Cell wall mannoprotein 1 is a protein from fungi of the order Eurotiales. The site considered here is largely hydrophobic, formed by two mostly helical stretches that face a 66-residue minibinder.

Target sequence, possibly a single domain: MLPNTVTALVLSFSLVAAGPIVKRSVLTDLTTIGNDLTTLQKDITGWDGSVLSAIPLLGDVTNVENAIKTAINDTDASAPFGASDSTSVTNEVLTLEPQITTTLNDLVQKEPQVAAIGYTSQVQSSLTTLKNLTDQLTSALESKATSSDASTIANATTSIDAAFSSAIAAF

Starting binder: SEEIYKKIKQLAERLEALIKEGKLSPKQRKDAFEILGKAYNMYEKGDDSPEEVKELFSKFYKVLNQ

Backbone model:
Amino acid sequence: MLPNTVTALVLSFSLVAAGPIVKRSVLTDLTTIGNDLTTLQKDITGWDGSVLSAIPLLGDVTNVENAIKTAINDTDASAPFGASDSTSVTNEVLTLEPQITTTLNDLVQKEPQVAAIGYTSQVQSSLTTLKNLTDQLTSALESKATSSDASTIANATTSIDAAFSSAIAAF
Amino acid sequence: SEEIYKKIKQLAERLEALIKEGKLSPKQRKDAFEILGKAYNMYEKGDDSPEEVKELFSKFYKVLNQ
Repeated sequence: MLPNTVTALVLSFSLVAAGPIVKRSVLTDLTTIGNDLTTLQKDITGWDGSVLSAIPLLGDVTNVENAIKTAINDTDASAPFGASDSTSVTNEVLTLEPQITTTLNDLVQKEPQVAAIGYTSQVQSSLTTLKNLTDQLTSALESKATSSDASTIANATTSIDAAFSSAIAAF
Repeated sequence: SEEIYKKIKQLAERLEALIKEGKLSPKQRKDAFEILGKAYNMYEKGDDSPEEVKELFSKFYKVLNQ
């Protein structure tokens, strides 16, 4: 019976792999993403349109990408979240949602300056990478959250994806 | 160091001038900007080994001459 065998294997693995340090690591990872987004947003807003002042943005984007990758890896390694941890993770996602959408809107407002220095294709490529990583992260979080929290995360993801699609289209 | 930042600034201004003159391919613009990003990251972190930074600047000029 394939379904019963797979269910039993997953349950056994989950019981052995569960640990509070892994789920605490996921919450810390989400906080790190938020801090890196704050830095990225500040540097986007302060960008004067020159190549020189755009250079820090490369490091900011790399830091956000790496923070998301770390969060994906730690979430994949985590046991399913208990109810309290699922709520905490979901609340962090709801905090990240407006940070992501505001940062993307701020970037779109800089599109004329990006075009003036010839980097629209590179920005579009970076946005596509960030969207893909963000989708991977939210999918991983949904797989570990309670069913009710997974629905909340899915709704936030819809909003985040719309903002990414709009920003990608602007470049 | 301040000397490394001054070089990064000089190369960024050179890159911007060449972009505005229409003299660089999309790949040259991308690769040159990424090299400056790496150099700036080393400078900002204080990991600015003179040999590694000089190699990045040499690579920057090679990209511009492709």

Every structure and outcome below is computed by modelling, and none is measured.

The binder's first helix faces target Val51 and Leu52, while its second reaches Ile55, Leu58 and the stretch from Ile117 to Gln122. Replacements always refer to the binder.

## G37D/Y40W

In the second helix, Gly37 grazes target Ile55 and Leu58, and Tyr40 rests on Ile55 and Pro56. What happens when both grow?

Prediction: binding is stronger, and this becomes the working design. Asp37 meets target Leu58, and Trp40 keeps tyrosine's partners. Fuller coverage of this hydrophobic patch may explain the gain, though either replacement could be responsible.

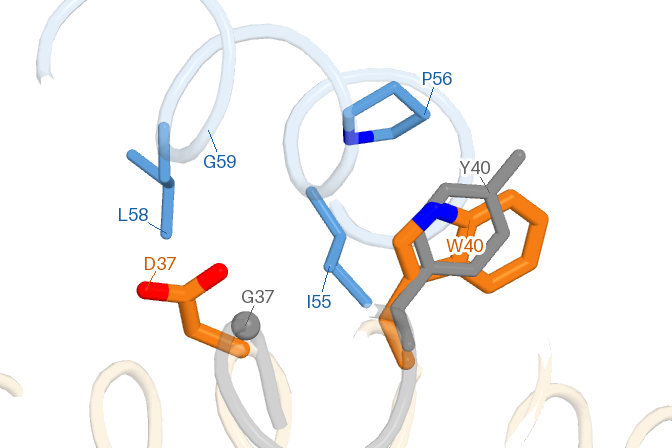
G37D/Y40W beside target Ile55, Pro56 and Leu58, with old side chains gray, new ones orange and target residues blue. Throughout, dashed lines are the polar contacts of just the one model drawn; the text goes by what most predictions agree on, which may be fewer bonds.

## Y5P/F33W

Tyr5 brushes target Leu52, while Phe33 sits among Val51, Ile117 and Tyr119. How do proline and a larger ring fare?

Prediction: binding is much weaker. Trp33 hydrogen-bonds to the target's Ile117 backbone, but the binder shifts, and its Glu16 and Arg29 lose their backbone hydrogen bonds to the target. The ring may be too bulky, and proline may distort the first helix.

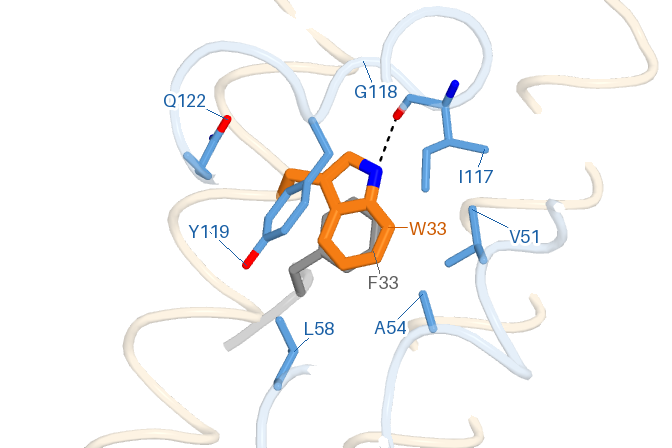
F33W among target Val51, Ile117 and Tyr119.

## E16K/L36M

Glu16 touches target Ser50 and Val51 and hydrogen-bonds to the Val51 backbone. Leu36 lies against target Ile55. What do lysine and methionine do here?

Prediction: the pair is very harmful, leaving no reliable binding arrangement. Lysine cannot accept a hydrogen bond as glutamate does, a plausible cause, although Met36 may contribute.

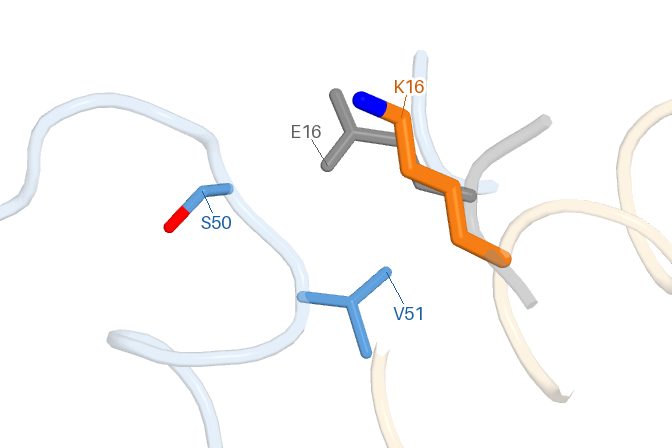
E16K near target Ser50 and Val51.

## I4L/P26E

Ile4 has no lasting target contact, and Pro26, in the second helix, skims target Gln122. Does changing these outlying positions matter?

Prediction: the pair is helpful and joins the working design. Glu26 hydrogen-bonds to target Ser121, while binder Lys30 and Phe33 gain contact with target Gln122 and Leu58, respectively. Leu4 stays off the interface, making the new polar bond the likelier explanation.

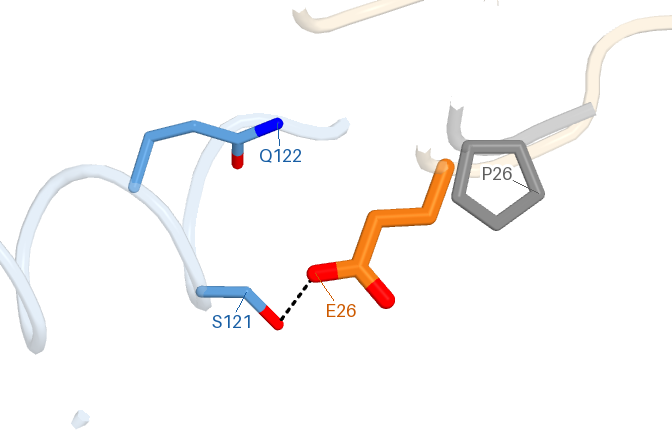
P26E beside target Ser121 and Gln122.

## K9I/F33Y

Lys9 leans on target Leu52, and Phe33 now contacts Val51, Leu58, Ile117 and Tyr119. What follows from a branched chain at 9 and a hydroxyl at 33?

Prediction: binding is far weaker. Ile9 still reaches target Leu52, and Tyr33 trades packing against Ile117 for a hydrogen bond to its backbone. A hydroxyl may be costly in this greasy pocket, but the two effects are not separated.

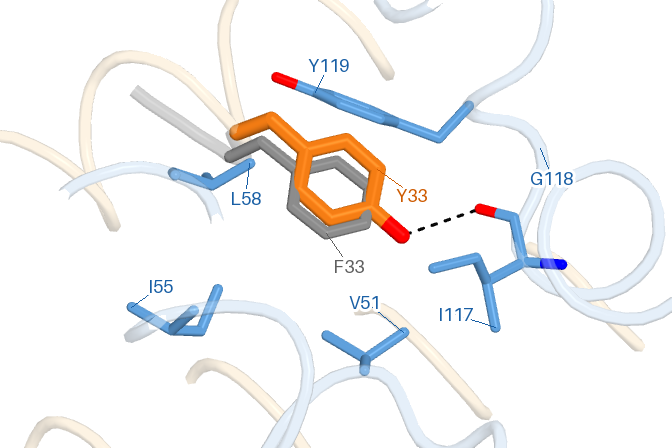
F33Y among target Val51, Leu58, Ile117 and Tyr119.

## Y5W/E16Q

Tyr5 lies at the fringe of target Leu52, and Glu16 bonds to the Val51 backbone. How do their relatives, tryptophan and glutamine, compare?

Prediction: the variant binds more weakly. Trp5 finds no stable partner, while Gln16 keeps the hydrogen bond and also touches target Ser50 and Ile117. Glutamate's charge may matter, though the contacts offer no clear explanation.

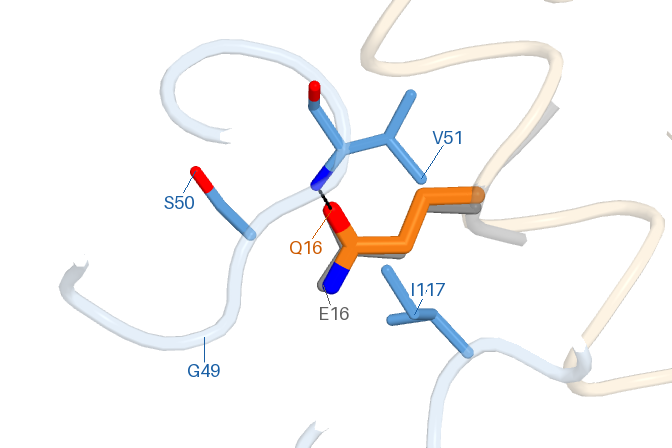
E16Q near target Ser50, Val51 and Ile117.

## L15M/R29I

Leu15 only grazes target Val51. Arg29 rests on target Gly118 and hydrogen-bonds to its backbone. What do methionine and isoleucine bring?

Prediction: stronger binding makes this the working design. Met15 remains peripheral, and Ile29 covers target Gly118 without the hydrogen bond. Binder Glu16 gains contact with target Ser50, and Phe33 with Ala54, so the pair may let the binder settle more snugly.

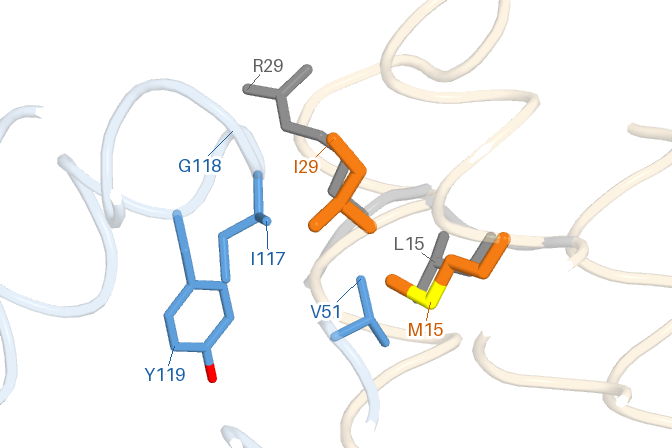
L15M/R29I with target Val51, Ile117, Gly118 and Tyr119.

## I8L/E16T

Ile8 lightly contacts target Leu52 and Ile55, while Glu16 reaches Ser50 and Val51. What is the effect of leucine at 8 and a shorter polar chain at 16?

Prediction: the pair is harmful. Leu8 merely brushes target Leu52, and Thr16 hardly reaches Val51. Threonine is probably too short for the backbone hydrogen bond, which disappears.

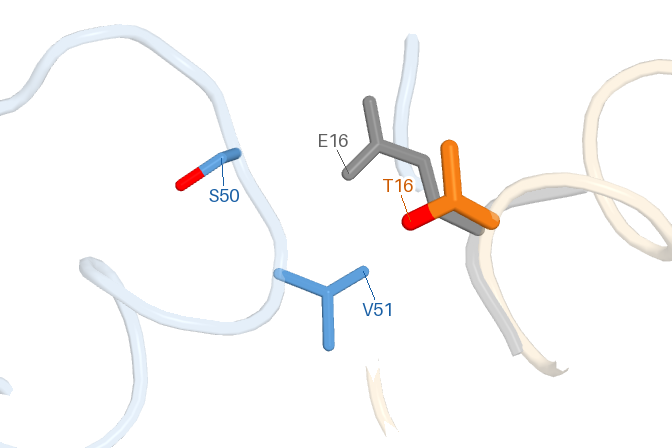
E16T beside target Ser50 and Val51.

## E16F/I19W

Glu16 bonds to target Val51, and Ile19, one helical turn along, touches target Ile117. How does the site respond to aromatic rings at both?

Prediction: binding weakens sharply, and the binder's placement becomes uncertain. Phenylalanine cannot supply the hydrogen bond, and the two rings may crowd the interface.

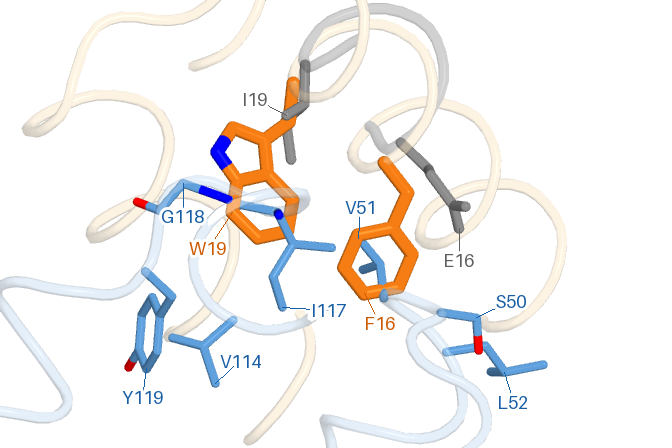
E16F/I19W laid onto the working design's pose, near target Ser50, Val51 and Ile117.

## K9F/L36M

Lys9 contacts target Leu52, and Leu36 contacts Ile55. What if an aromatic ring and a flexible chain take their places?

Prediction: binding is weaker. Both new residues keep those partners, while binder Glu16 loses touch with target Ser50. These contacts explain little. However, Met36 permits a defined complex here, pointing to Lys16 as the larger problem in E16K/L36M.

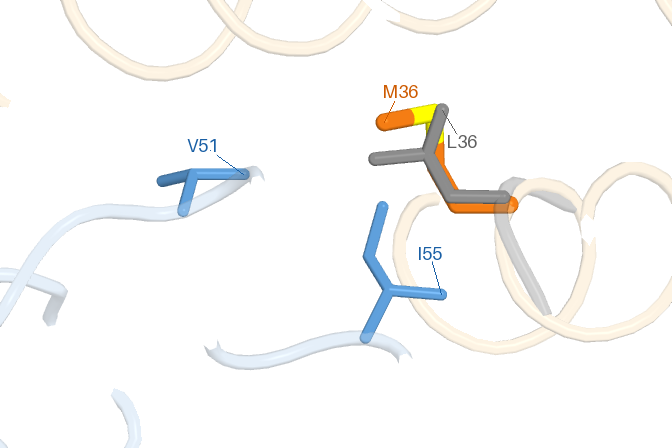
L36M beside target Val51 and Ile55.

## A12L/M15L

Ala12 nestles against target Val51 and Leu52, and Met15 skims Val51. What happens with leucine at both positions?

Prediction: the replacements are very harmful, and no dependable complex emerges. Earlier working designs accommodated Leu15, so the likely cause is Leu12 overfilling a tight space.

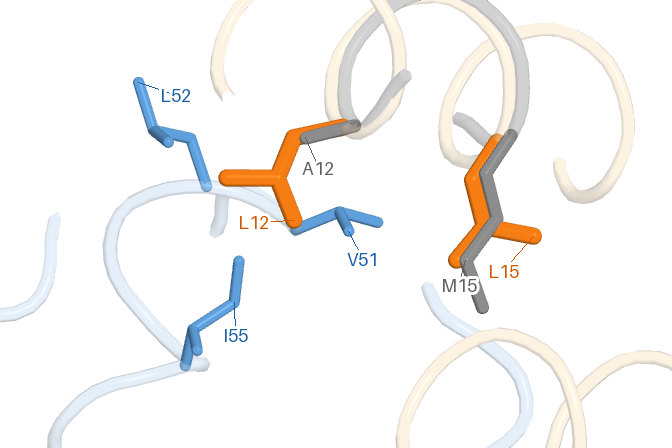
A12L/M15L laid onto the working design's pose, near target Val51, Leu52 and Ile55.

## E26D/F33Y

Glu26 bonds to target Ser121, while Phe33 contacts Val51, Ala54, Leu58, Ile117 and Tyr119. How does a shorter acid combine with tyrosine?

Prediction: weaker binding results. Asp26 loses the bond and only brushes target Gln122. Tyr33 again bonds to the target's Ile117 backbone but gives up packing against Ala54 and Ile117. Either loss could matter.

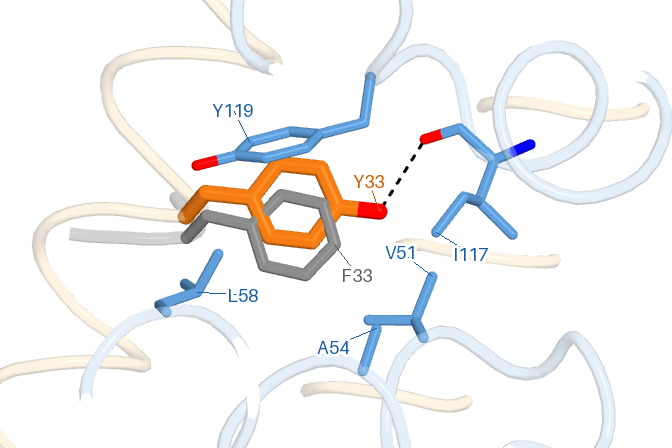
F33Y among target Val51, Ala54, Leu58, Ile117 and Tyr119.

## E16K/I29Y

Glu16 sits at target Ser50 and Val51, and Ile29 covers Gly118. What comes of reversing the charge at 16 and adding a ring at 29?

Prediction: binding is much weaker, with no trustworthy placement. The same happened with the earlier Lys16 variant, so this says little about Tyr29 itself.

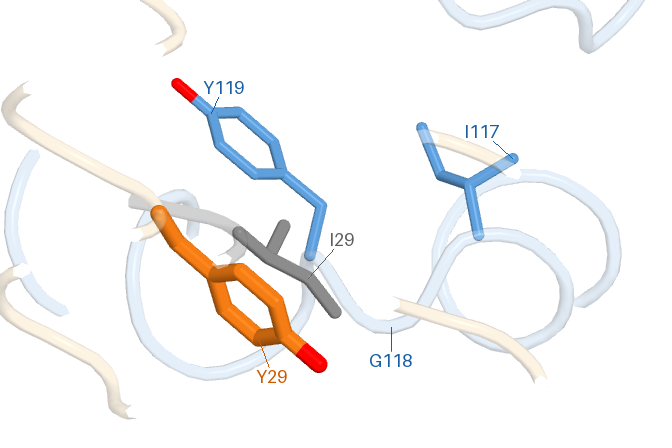
I29Y near target Ile117, Gly118 and Tyr119.

## E16W/F33Y

Glu16 and Phe33 contact target Val51 from different helices. How do tryptophan and tyrosine serve in their places?

Prediction: this pair is strongly harmful, and the binding arrangement is unresolved. Other Tyr33 variants kept a defined interface, which implicates Trp16, a bulky side chain with no hydrogen-bond acceptor.

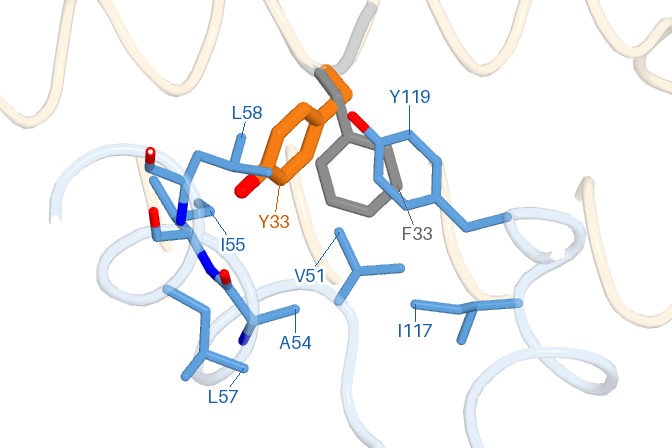
F33Y laid onto the working design's pose, among target Val51, Ala54, Leu58 and Tyr119.

## E16L/F33W

Glu16 bonds to the target's Val51 backbone, and Phe33 fills the neighboring pocket. What does the site make of leucine and tryptophan?

Prediction: far weaker binding, without a convincing docked structure. Leucine cannot form the hydrogen bond, and Trp33 previously accompanied a shifted binder, so both may contribute.

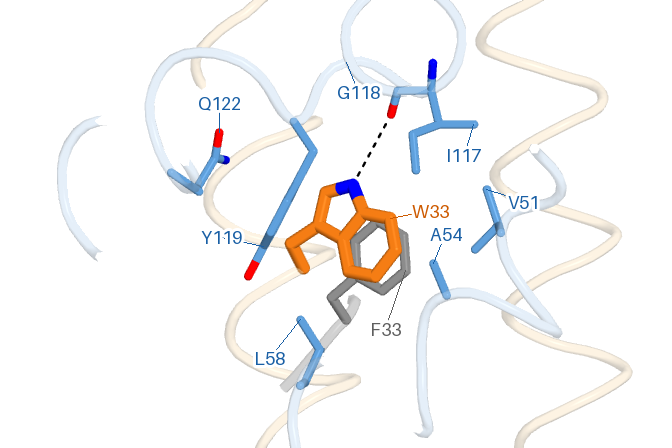
F33W among target Val51, Ala54, Leu58, Ile117 and Tyr119.

## E16S/D37A

Glu16 reaches target Ser50 and Val51, and Asp37 lies against Leu58. What happens when both shrink?

Prediction: the pair is harmful. Ser16 loses the hydrogen bond and scarcely meets target Val51, while Ala37 only grazes Ile55 and Leu58. Both side chains seem too short to maintain the contacts.

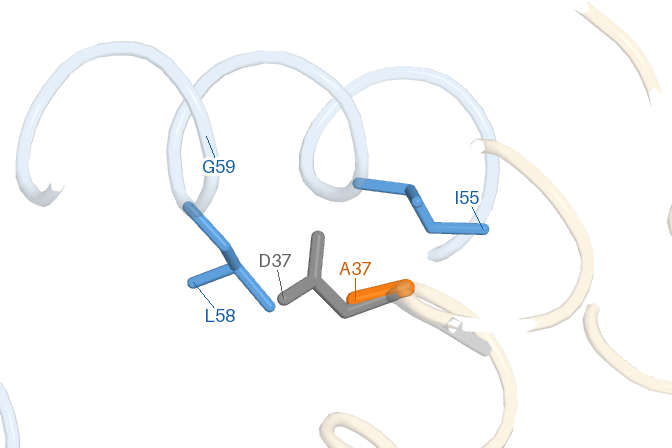
D37A beside target Ile55, Leu58 and Gly59.

## The resulting design

The best design carries I4L/L15M/P26E/R29I/G37D/Y40W. Its interface is modelled with confidence, and its predicted binding is far stronger than the starting binder's.

Final binder: SEELYKKIKQLAERMEALIKEGKLSEKQIKDAFEILDKAWNMYEKGDDSPEEVKELFSKFYKVLNQ

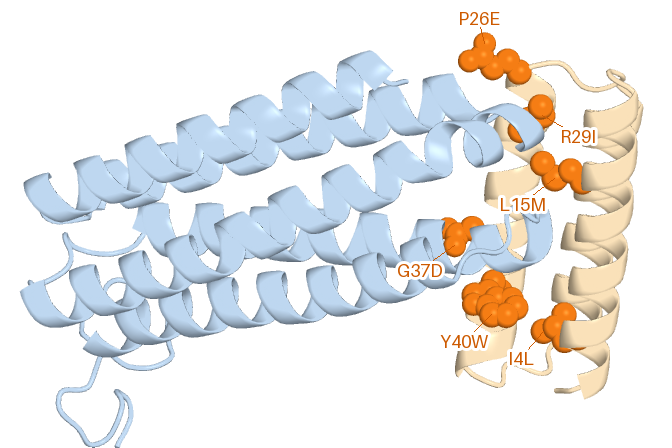
The final complex, with the target pale blue, the binder pale orange and side chains that differ from the start as orange spheres.

The predictions favor a hydrophobic center with well-placed polar contacts at its edges. Binder Phe33 fills the pocket formed by target Val51, Ala54, Leu58, Ile117 and Tyr119. Binder Glu16 supplies a long, acidic side chain that bonds to the target's Val51 backbone, and Glu26 has the reach for target Ser121.

Around these, the favored binder keeps a small Ala12 and the long Lys9 against target Leu52. Its Ile19 and Ile29 cover target Ile117 and Gly118, while Leu36, Asp37 and Trp40 cover target Ile55, Pro56 and Leu58.

Because replacements came in pairs, individual preferences remain inferences. Still, the predictions argue against replacing the binder's Glu16, enlarging Ala12, shortening Glu26, or swapping Phe33 for tyrosine or tryptophan, even when the new ring adds a hydrogen bond.